Interviewer: The target is a DUF721 domain-containing protein from Nitrospirota: MKTSLRVNSSDIPLNVFTQEYIANVLFGIVRSFGPDAKEINLIIDAGILSIGTDRGPLKLRKDFSRQLIHNTIKGMLSPLKGVLWLENITISSRKTHKQAAVGDRK

The starting binder is a nanobody, numbered sequentially along its chain: DVQLVESGGGLVQPGGSLRLSCAASESISSRDFMAWYRQGPGEQRELVAVIMPGDQIAYADSVKGRFTISRDNAKNMVYLLMSNLRPEDTAVYYCNRVHYDPWGQGTQVTVSS

Computed backbone of the complex, before any changes:
Amino acid sequence: MKTSLRVNSSDIPLNVFTQEYIANVLFGIVRSFGPDAKEINLIIDAGILSIGTDRGPLKLRKDFSRQLIHNTIKGMLSPLKGVLWLENITISSRKTHKQAAVGDRK
Amino acid sequence: DVQLVESGGGLVQPGGSLRLSCAASESISSRDFMAWYRQGPGEQRELVAVIMPGDQIAYADSVKGRFTISRDNAKNMVYLLMSNLRPEDTAVYYCNRVHYDPWGQGTQVTVSS
Repeated sequence: MKTSLRVNSSDIPLNVFTQEYIANVLFGIVRSFGPDAKEINLIIDAGILSIGTDRGPLKLRKDFSRQLIHNTIKGMLSPLKGVLWLENITISSRKTHKQAAVGDRK
Repeated sequence: DVQLVESGGGLVQPGGSLRLSCAASESISSRDFMAWYRQGPGEQRELVAVIMPGDQIAYADSVKGRFTISRDNAKNMVYLLMSNLRPEDTAVYYCNRVHYDPWGQGTQVTVSS
């Protein structure tokens, strides 16, 4: 899985573990509200959360669900090096076409 | 750094339409979030529409159903089709990569009888 992250106009470098961790969290969130997705894009801008997927936008009708997702994202990102404050966030996570590791086949 | 130049603004009557264009000085990644913002007189800049990777789109509630964002990656262009314009849509419109520092000069849209 691949993840890219921007916080407050800065690209945040992510190692492979962190890219996969963030992706698994996002895919778990989306699966809780609807069909499985292969690509998830998230934006927080001026406190407004929007989530797009390859299966359509994620509709969040309840304040609890919106708060839950918003706080999950901020809690997950707050320990990252180079993240000083969390105001403006974009995350893009996708399942890669790269297949099972070599040792998993045969 | 990518420079973005907005164009296509003008004076239009209520109920009219305009198509704004945003030209990038160099290639924009298909993984970038591209957006239109607007700023009315004495107001703060607000997000109007965003196009995300995979052409996933979100709009501000005030413009849903009236505005359409699109992009042409081959031409490094982003568009905002505005229809059924209202006086409240009067603003300077800016195109930007979401949460990047450089802002262009914008393009003025004035909706007036």

Where does it sit?

Designer: Mostly across the target's strands, over Asn41, Ile43 and Thr90, with charged Arg6, Glu39 and Asp45 nearby. All structures and outcomes here are computed, not measured. Each candidate is compared with the reference, the best design so far.

Interviewer: What does p.Arg31Tyr/p.Pro53Thr do to the binder?

Designer: Arg31 in CDR1 forms a salt bridge with target Glu39 and a hydrogen bond to Ser92, while Pro53 in CDR2 contacts target Asn41. The candidate is predicted to bind far worse, with no reliable pose. Losing the charge pair or proline's rigidity could be responsible.

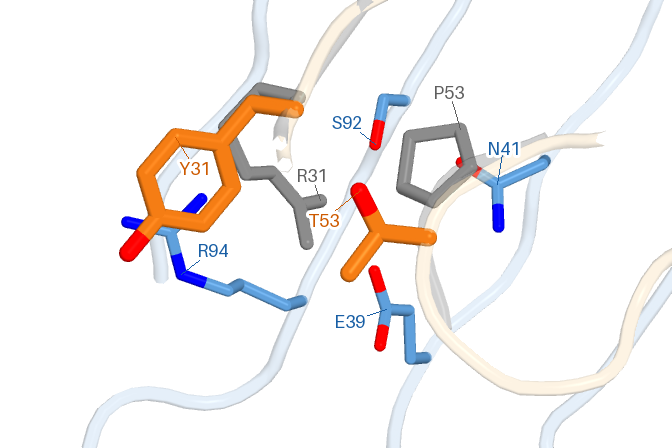
Overlay of p.Arg31Tyr/p.Pro53Thr near target Glu39 and Asn41, with old side chains gray, new ones orange and target residues blue. These views use one predicted model apiece and draw its polar contacts as dashes; the text follows the consensus of the predictions, so the two can differ.

Interviewer: And p.Phe33Asn/p.Gln56Leu?

Designer: Phe33 in CDR1 rests on target Asn41, Ile43 and Thr90. Gln56 in CDR2 hydrogen-bonds to target Asn41 and the Thr53 backbone. The pair is predicted to be severely damaging, leaving the placement uncertain. Asparagine probably covers less surface, and leucine's side chain cannot hydrogen-bond.

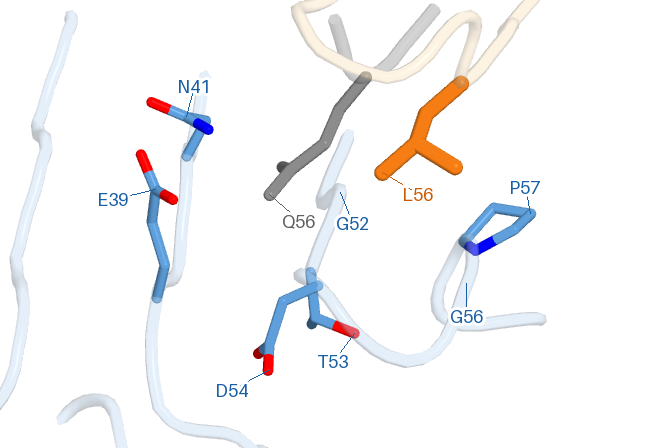
The p.Gln56Leu edit near target Asn41, Gly52 and Thr53.

Interviewer: What about p.Ala58Pro/p.Tyr100Gln?

Designer: Ala58 in CDR2 only grazes target Ser50, while Tyr100 in CDR3 lies against target Arg6 and hydrogen-bonds to it. This candidate underperforms in silico and has no dependable pose. Proline may strain the backbone, or glutamine may cover Arg6 poorly.

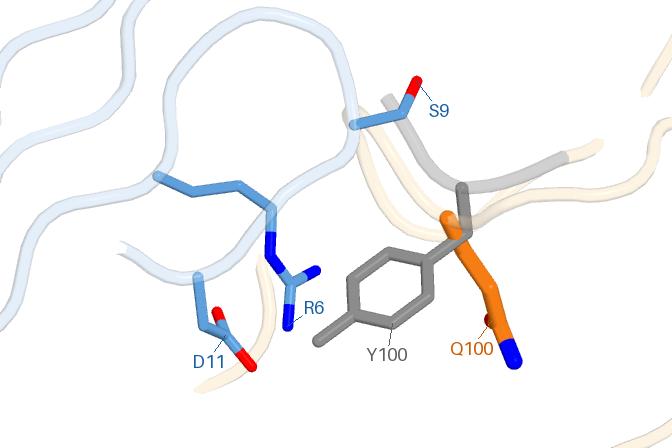
The p.Tyr100Gln edit near target Arg6, Ser9 and Asp11.

Interviewer: How does p.Met52Glu/p.Val98Gln fare?

Designer: Met52 in CDR2 touches target Asn41, and Val98 in CDR3 touches target Ile43 and Thr90. The edits are predicted to weaken binding greatly. No clear pose emerges, but burying polar groups in place of these nonpolar ones is plausibly costly.

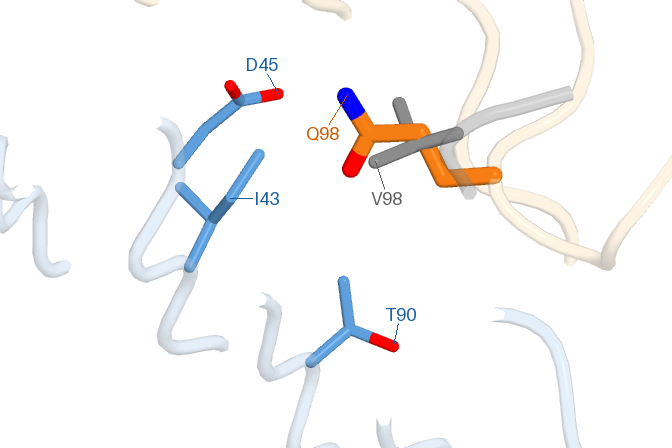
Overlay of p.Val98Gln near target Ile43, Asp45 and Thr90.

Interviewer: Take p.Arg31Met/p.Phe33Thr.

Designer: These replace the arginine paired with target Glu39 and the ring over target Ile43. Binding is predicted to be much worse, and the model cannot place the nanobody reliably. Either the lost charge or the smaller side chain at 33 might explain it.

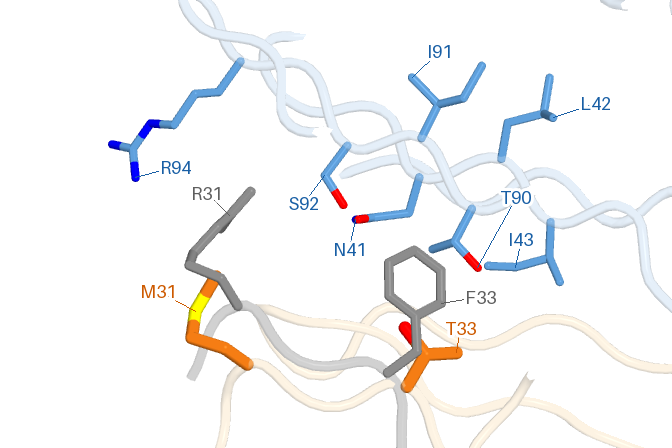
The p.Arg31Met/p.Phe33Thr edits near target Asn41, Ile43, Thr90 and Arg94.

Interviewer: And p.Arg31Gln/p.Val50Arg?

Designer: Besides Arg31, with its bridge to target Glu39, this changes Val50 in CDR2, which sits on target Ile43. It underperforms badly in silico, without a trustworthy pose. Glutamine cannot form a salt bridge, and a long, charged arginine probably fits poorly against isoleucine.

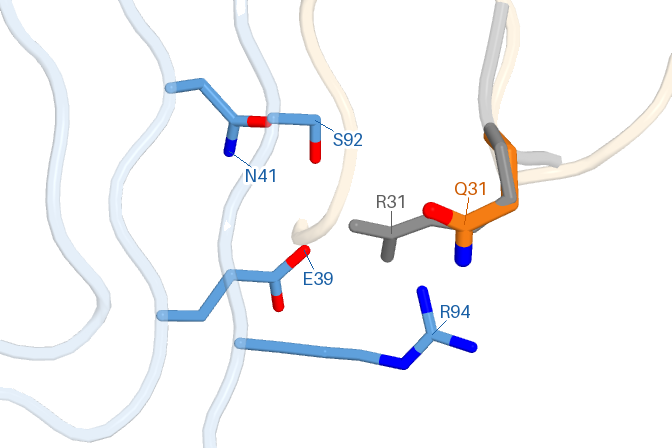
Overlay of p.Arg31Gln near target Glu39, Ser92 and Arg94.

Interviewer: What happens with p.Gly54Tyr/p.Tyr59Leu?

Designer: Neither CDR2 residue has a steady target contact beforehand. The candidate outperforms the start in silico and becomes the reference. Tyr54 lies against target Glu39 and Asp54, hydrogen-bonding to Glu39, while Leu59 just brushes target Ile48. Binder Phe33, Leu47 and Gln56 gain packing, though Arg31, Tyr37 and Pro53 lose hydrogen bonds. The ring's added surface is a likely reason, but neither edit is tested alone.

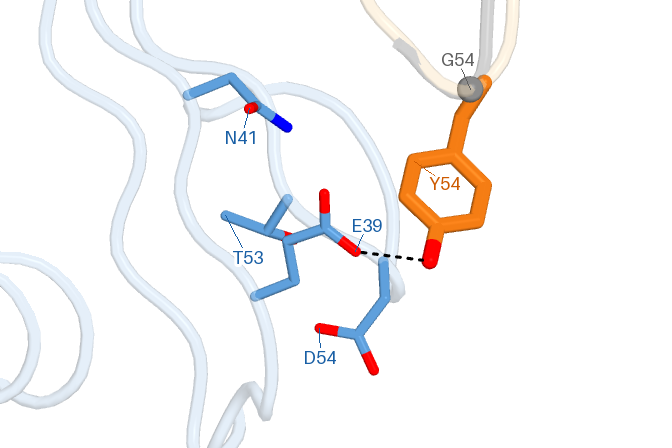
Overlay of p.Gly54Tyr near target Glu39, Thr53 and Asp54.

Interviewer: From there, p.Arg31Val/p.Tyr100Phe?

Designer: Arg31 still pairs with target Glu39, despite the nearby positive Arg94, and Tyr100 now hardly reaches target Arg6. The combination is predicted to be highly damaging, and its pose is unresolved. I suspect the missing salt bridge, since tyrosine has little contact to lose.

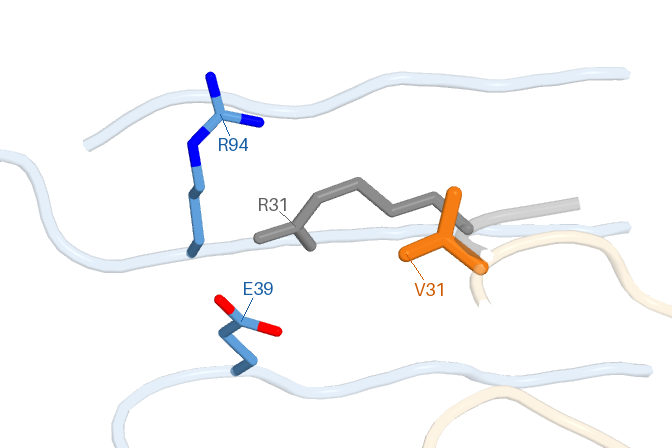
The p.Arg31Val edit near target Glu39 and Arg94.

Interviewer: How about p.Pro53Leu/p.His99Gln?

Designer: Pro53 rests on target Asn41. His99 in CDR3 hydrogen-bonds to target Asp45 and, through backbone, to Arg6 and Ser9, also touching Asn88 and Ile89. Predicted binding is far weaker, with no settled pose. Both old residues may supply shapes that flexible replacements cannot match.

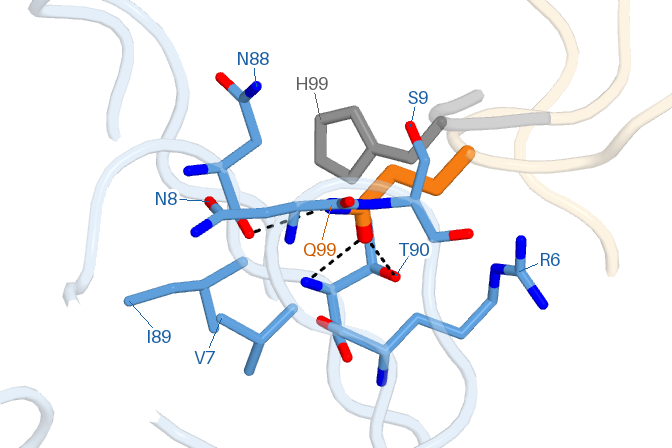
The p.His99Gln edit near target Arg6, Ser9 and Asn88.

Interviewer: And p.Gln56Asn/p.Tyr100Phe?

Designer: Gln56 lies along target Gly52, Gly56 and Pro57 and hydrogen-bonds to the Thr53 backbone, while Tyr100 skims target Arg6. This pair is predicted to be advantageous, and both edits carry forward. Asn56 keeps those contacts with a shorter side chain, and Phe100 settles against Arg6. Framework Tyr37 regains its hydrogen bond to target Asp45, although His99 loses its bond to Arg6. A snugger fit may explain the gain. Phe100's presence here also points to Val31 as the earlier problem.

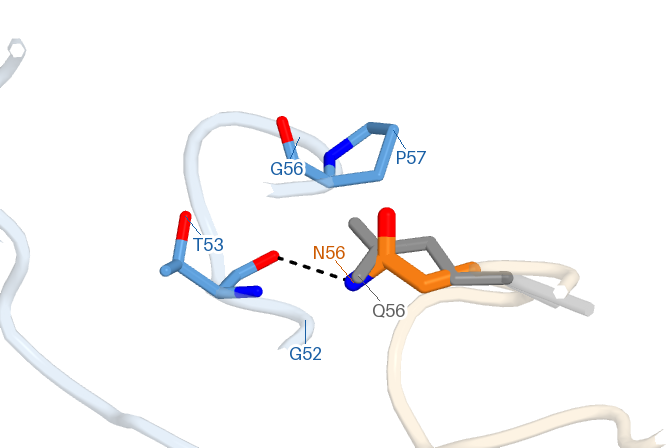
The p.Gln56Asn edit near target Gly52, Thr53, Gly56 and Pro57.

Interviewer: What of p.Met52Ser/p.Pro53Gln?

Designer: Both old residues press on target Asn41. The candidate falls far below the reference in silico and lacks a credible pose. Serine may leave a gap, and glutamine may loosen the loop.

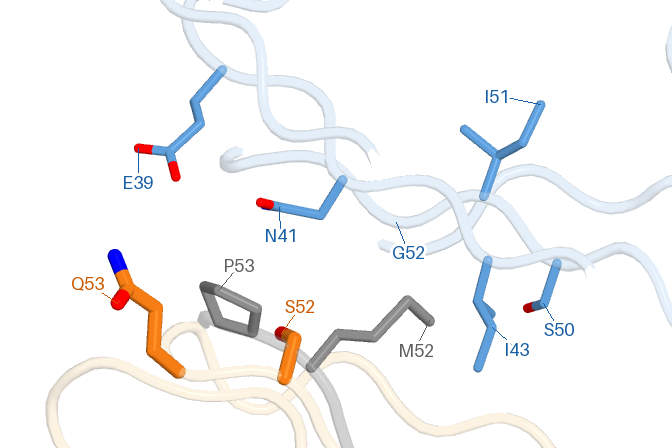
Overlay of p.Met52Ser/p.Pro53Gln near target Glu39, Asn41 and Ile43.

Interviewer: And p.Pro53Lys/p.Asn56Arg?

Designer: Pro53 contacts target Asn41, and Asn56 bonds to the target's Thr53 backbone. The edits are predicted to weaken binding sharply. With the pose uncertain, I can only infer that long, charged side chains fit these close contacts poorly.

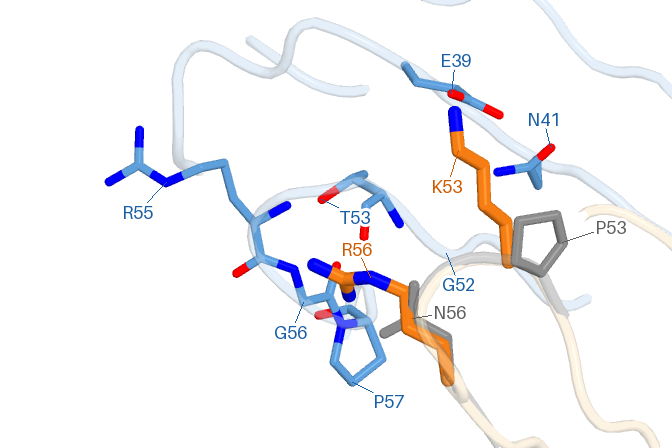
Overlay of p.Pro53Lys/p.Asn56Arg near target Asn41, Thr53 and Arg55.

Interviewer: What does p.Tyr54Phe/p.Phe100Arg do?

Designer: Tyr54 hydrogen-bonds to target Glu39 and touches Asp54, while Phe100 leans on target Arg6. The candidate is predicted to bind better and becomes the reference. Phe54 covers target Glu39, Thr53 and Asp54, so the hydroxyl seems dispensable. Arg100 still lies against Arg6 but adds a salt bridge to target Asp11, which may outweigh the repulsion between the arginines. His99 also recovers its backbone bond to Arg6.

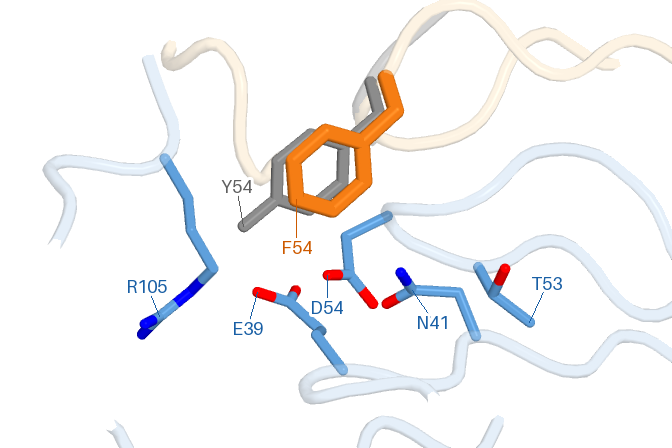
The p.Tyr54Phe edit near target Glu39, Thr53 and Asp54.

Interviewer: How does p.Asn56Tyr/p.His99Leu compare?

Designer: Asn56 hydrogen-bonds to the target's Thr53 backbone, and His99 to target Asp45. Replacing them is predicted to be very damaging. Tyr56 and Leu99 keep the packing but lose both bonds, and binder Tyr37 also lets go of Asp45. Extra packing by binder Met52 apparently cannot compensate for leaving these polar groups without partners.

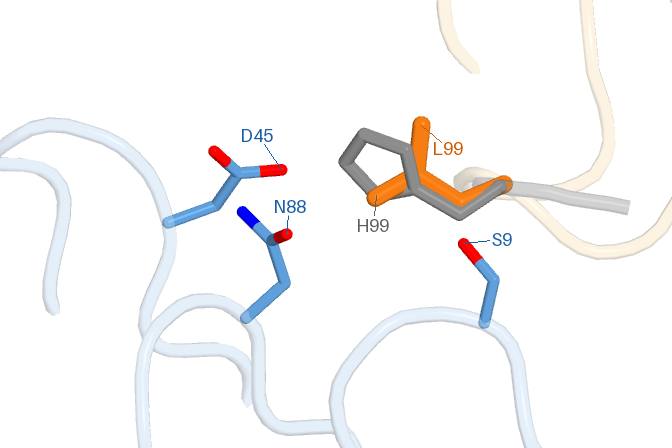
The p.His99Leu edit near target Ser9, Asp45 and Asn88.

Interviewer: And p.Met52Tyr/p.Phe54Thr?

Designer: Met52 touches target Asn41, and Phe54 spans target Glu39, Thr53 and Asp54. This candidate underperforms greatly in silico. Yet Tyr52 adds packing and hydrogen bonds around target Ser50 and Ile51, and Thr54 keeps the ring's partners, so contacts explain little. The bulkier tyrosine may displace its neighbours, as binder Phe33 leaves target Ile43 and Asn56 leaves target Gly52.

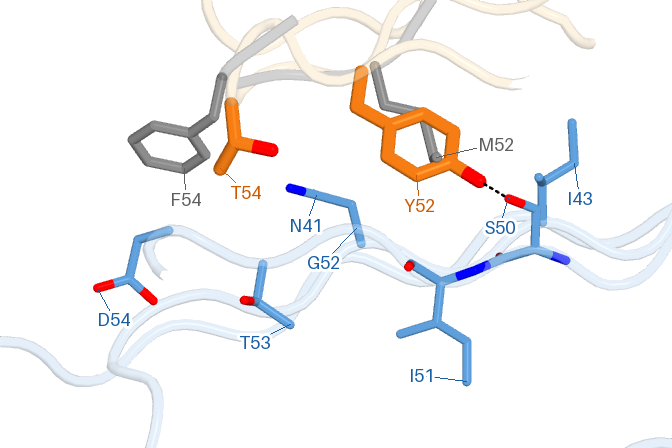
The p.Met52Tyr/p.Phe54Thr edits near target Asn41, Ser50, Ile51 and Asp54.

Interviewer: What about p.Pro53Phe/p.Phe54Trp?

Designer: Pro53 sits on target Asn41, beside Phe54 on target Glu39, Thr53 and Asp54. The pair is predicted to bind much worse. Phe53 makes only glancing contact with Glu39 and Asn41, and Trp54 loses Glu39. Two larger rings may be too bulky to seat here.

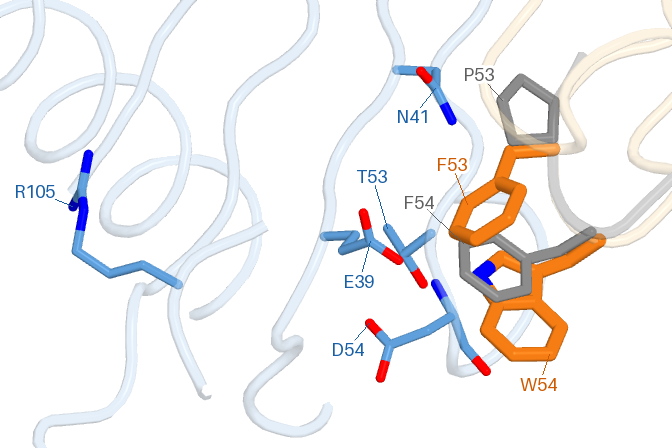
The p.Pro53Phe/p.Phe54Trp edits near target Glu39, Asn41, Thr53 and Asp54.

Interviewer: Which design comes out best?

Designer: The one carrying p.Gly54Phe/p.Gln56Asn/p.Tyr59Leu/p.Tyr100Arg, which far outperforms the start in silico and has a confidently modelled interface: DVQLVESGGGLVQPGGSLRLSCAASESISSRDFMAWYRQGPGEQRELVAVIMPFDNIALADSVKGRFTISRDNAKNMVYLLMSNLRPEDTAVYYCNRVHRDPWGQGTQVTVSS

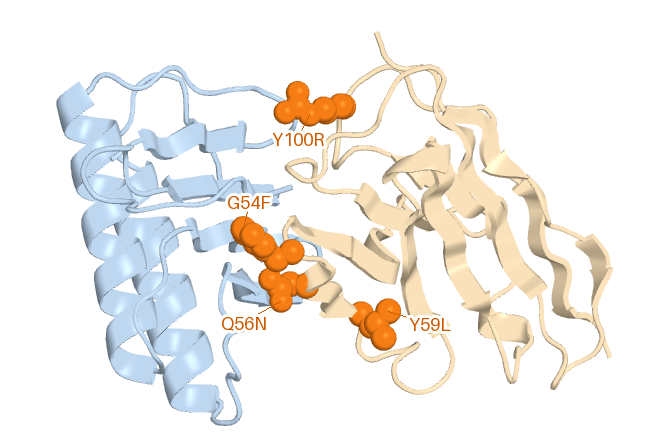
The whole final complex, with the target pale blue, the binder pale orange and side chains that differ from the start as orange spheres.

Interviewer: So what does this target want from a binder?

Designer: The predictions favor a nonpolar core, with binder Phe33, Val50 and Val98 over target Ile43, and Met52 and Pro53 against target Asn41. Around it, they favor arginines at 31 and 100 for target Glu39 and Asp11, a phenylalanine-sized ring at 54, a short amide at 56 for the target's Thr53 backbone, and Tyr37 and His99 bonding to target Asp45.

They disfavor removing Arg31's charge, replacing Pro53, putting polar or charged groups in the core, enlarging the residues at 52 or 56, and leaving target Asp45 unpaired. Because the edits come in pairs, each single-position preference remains an inference.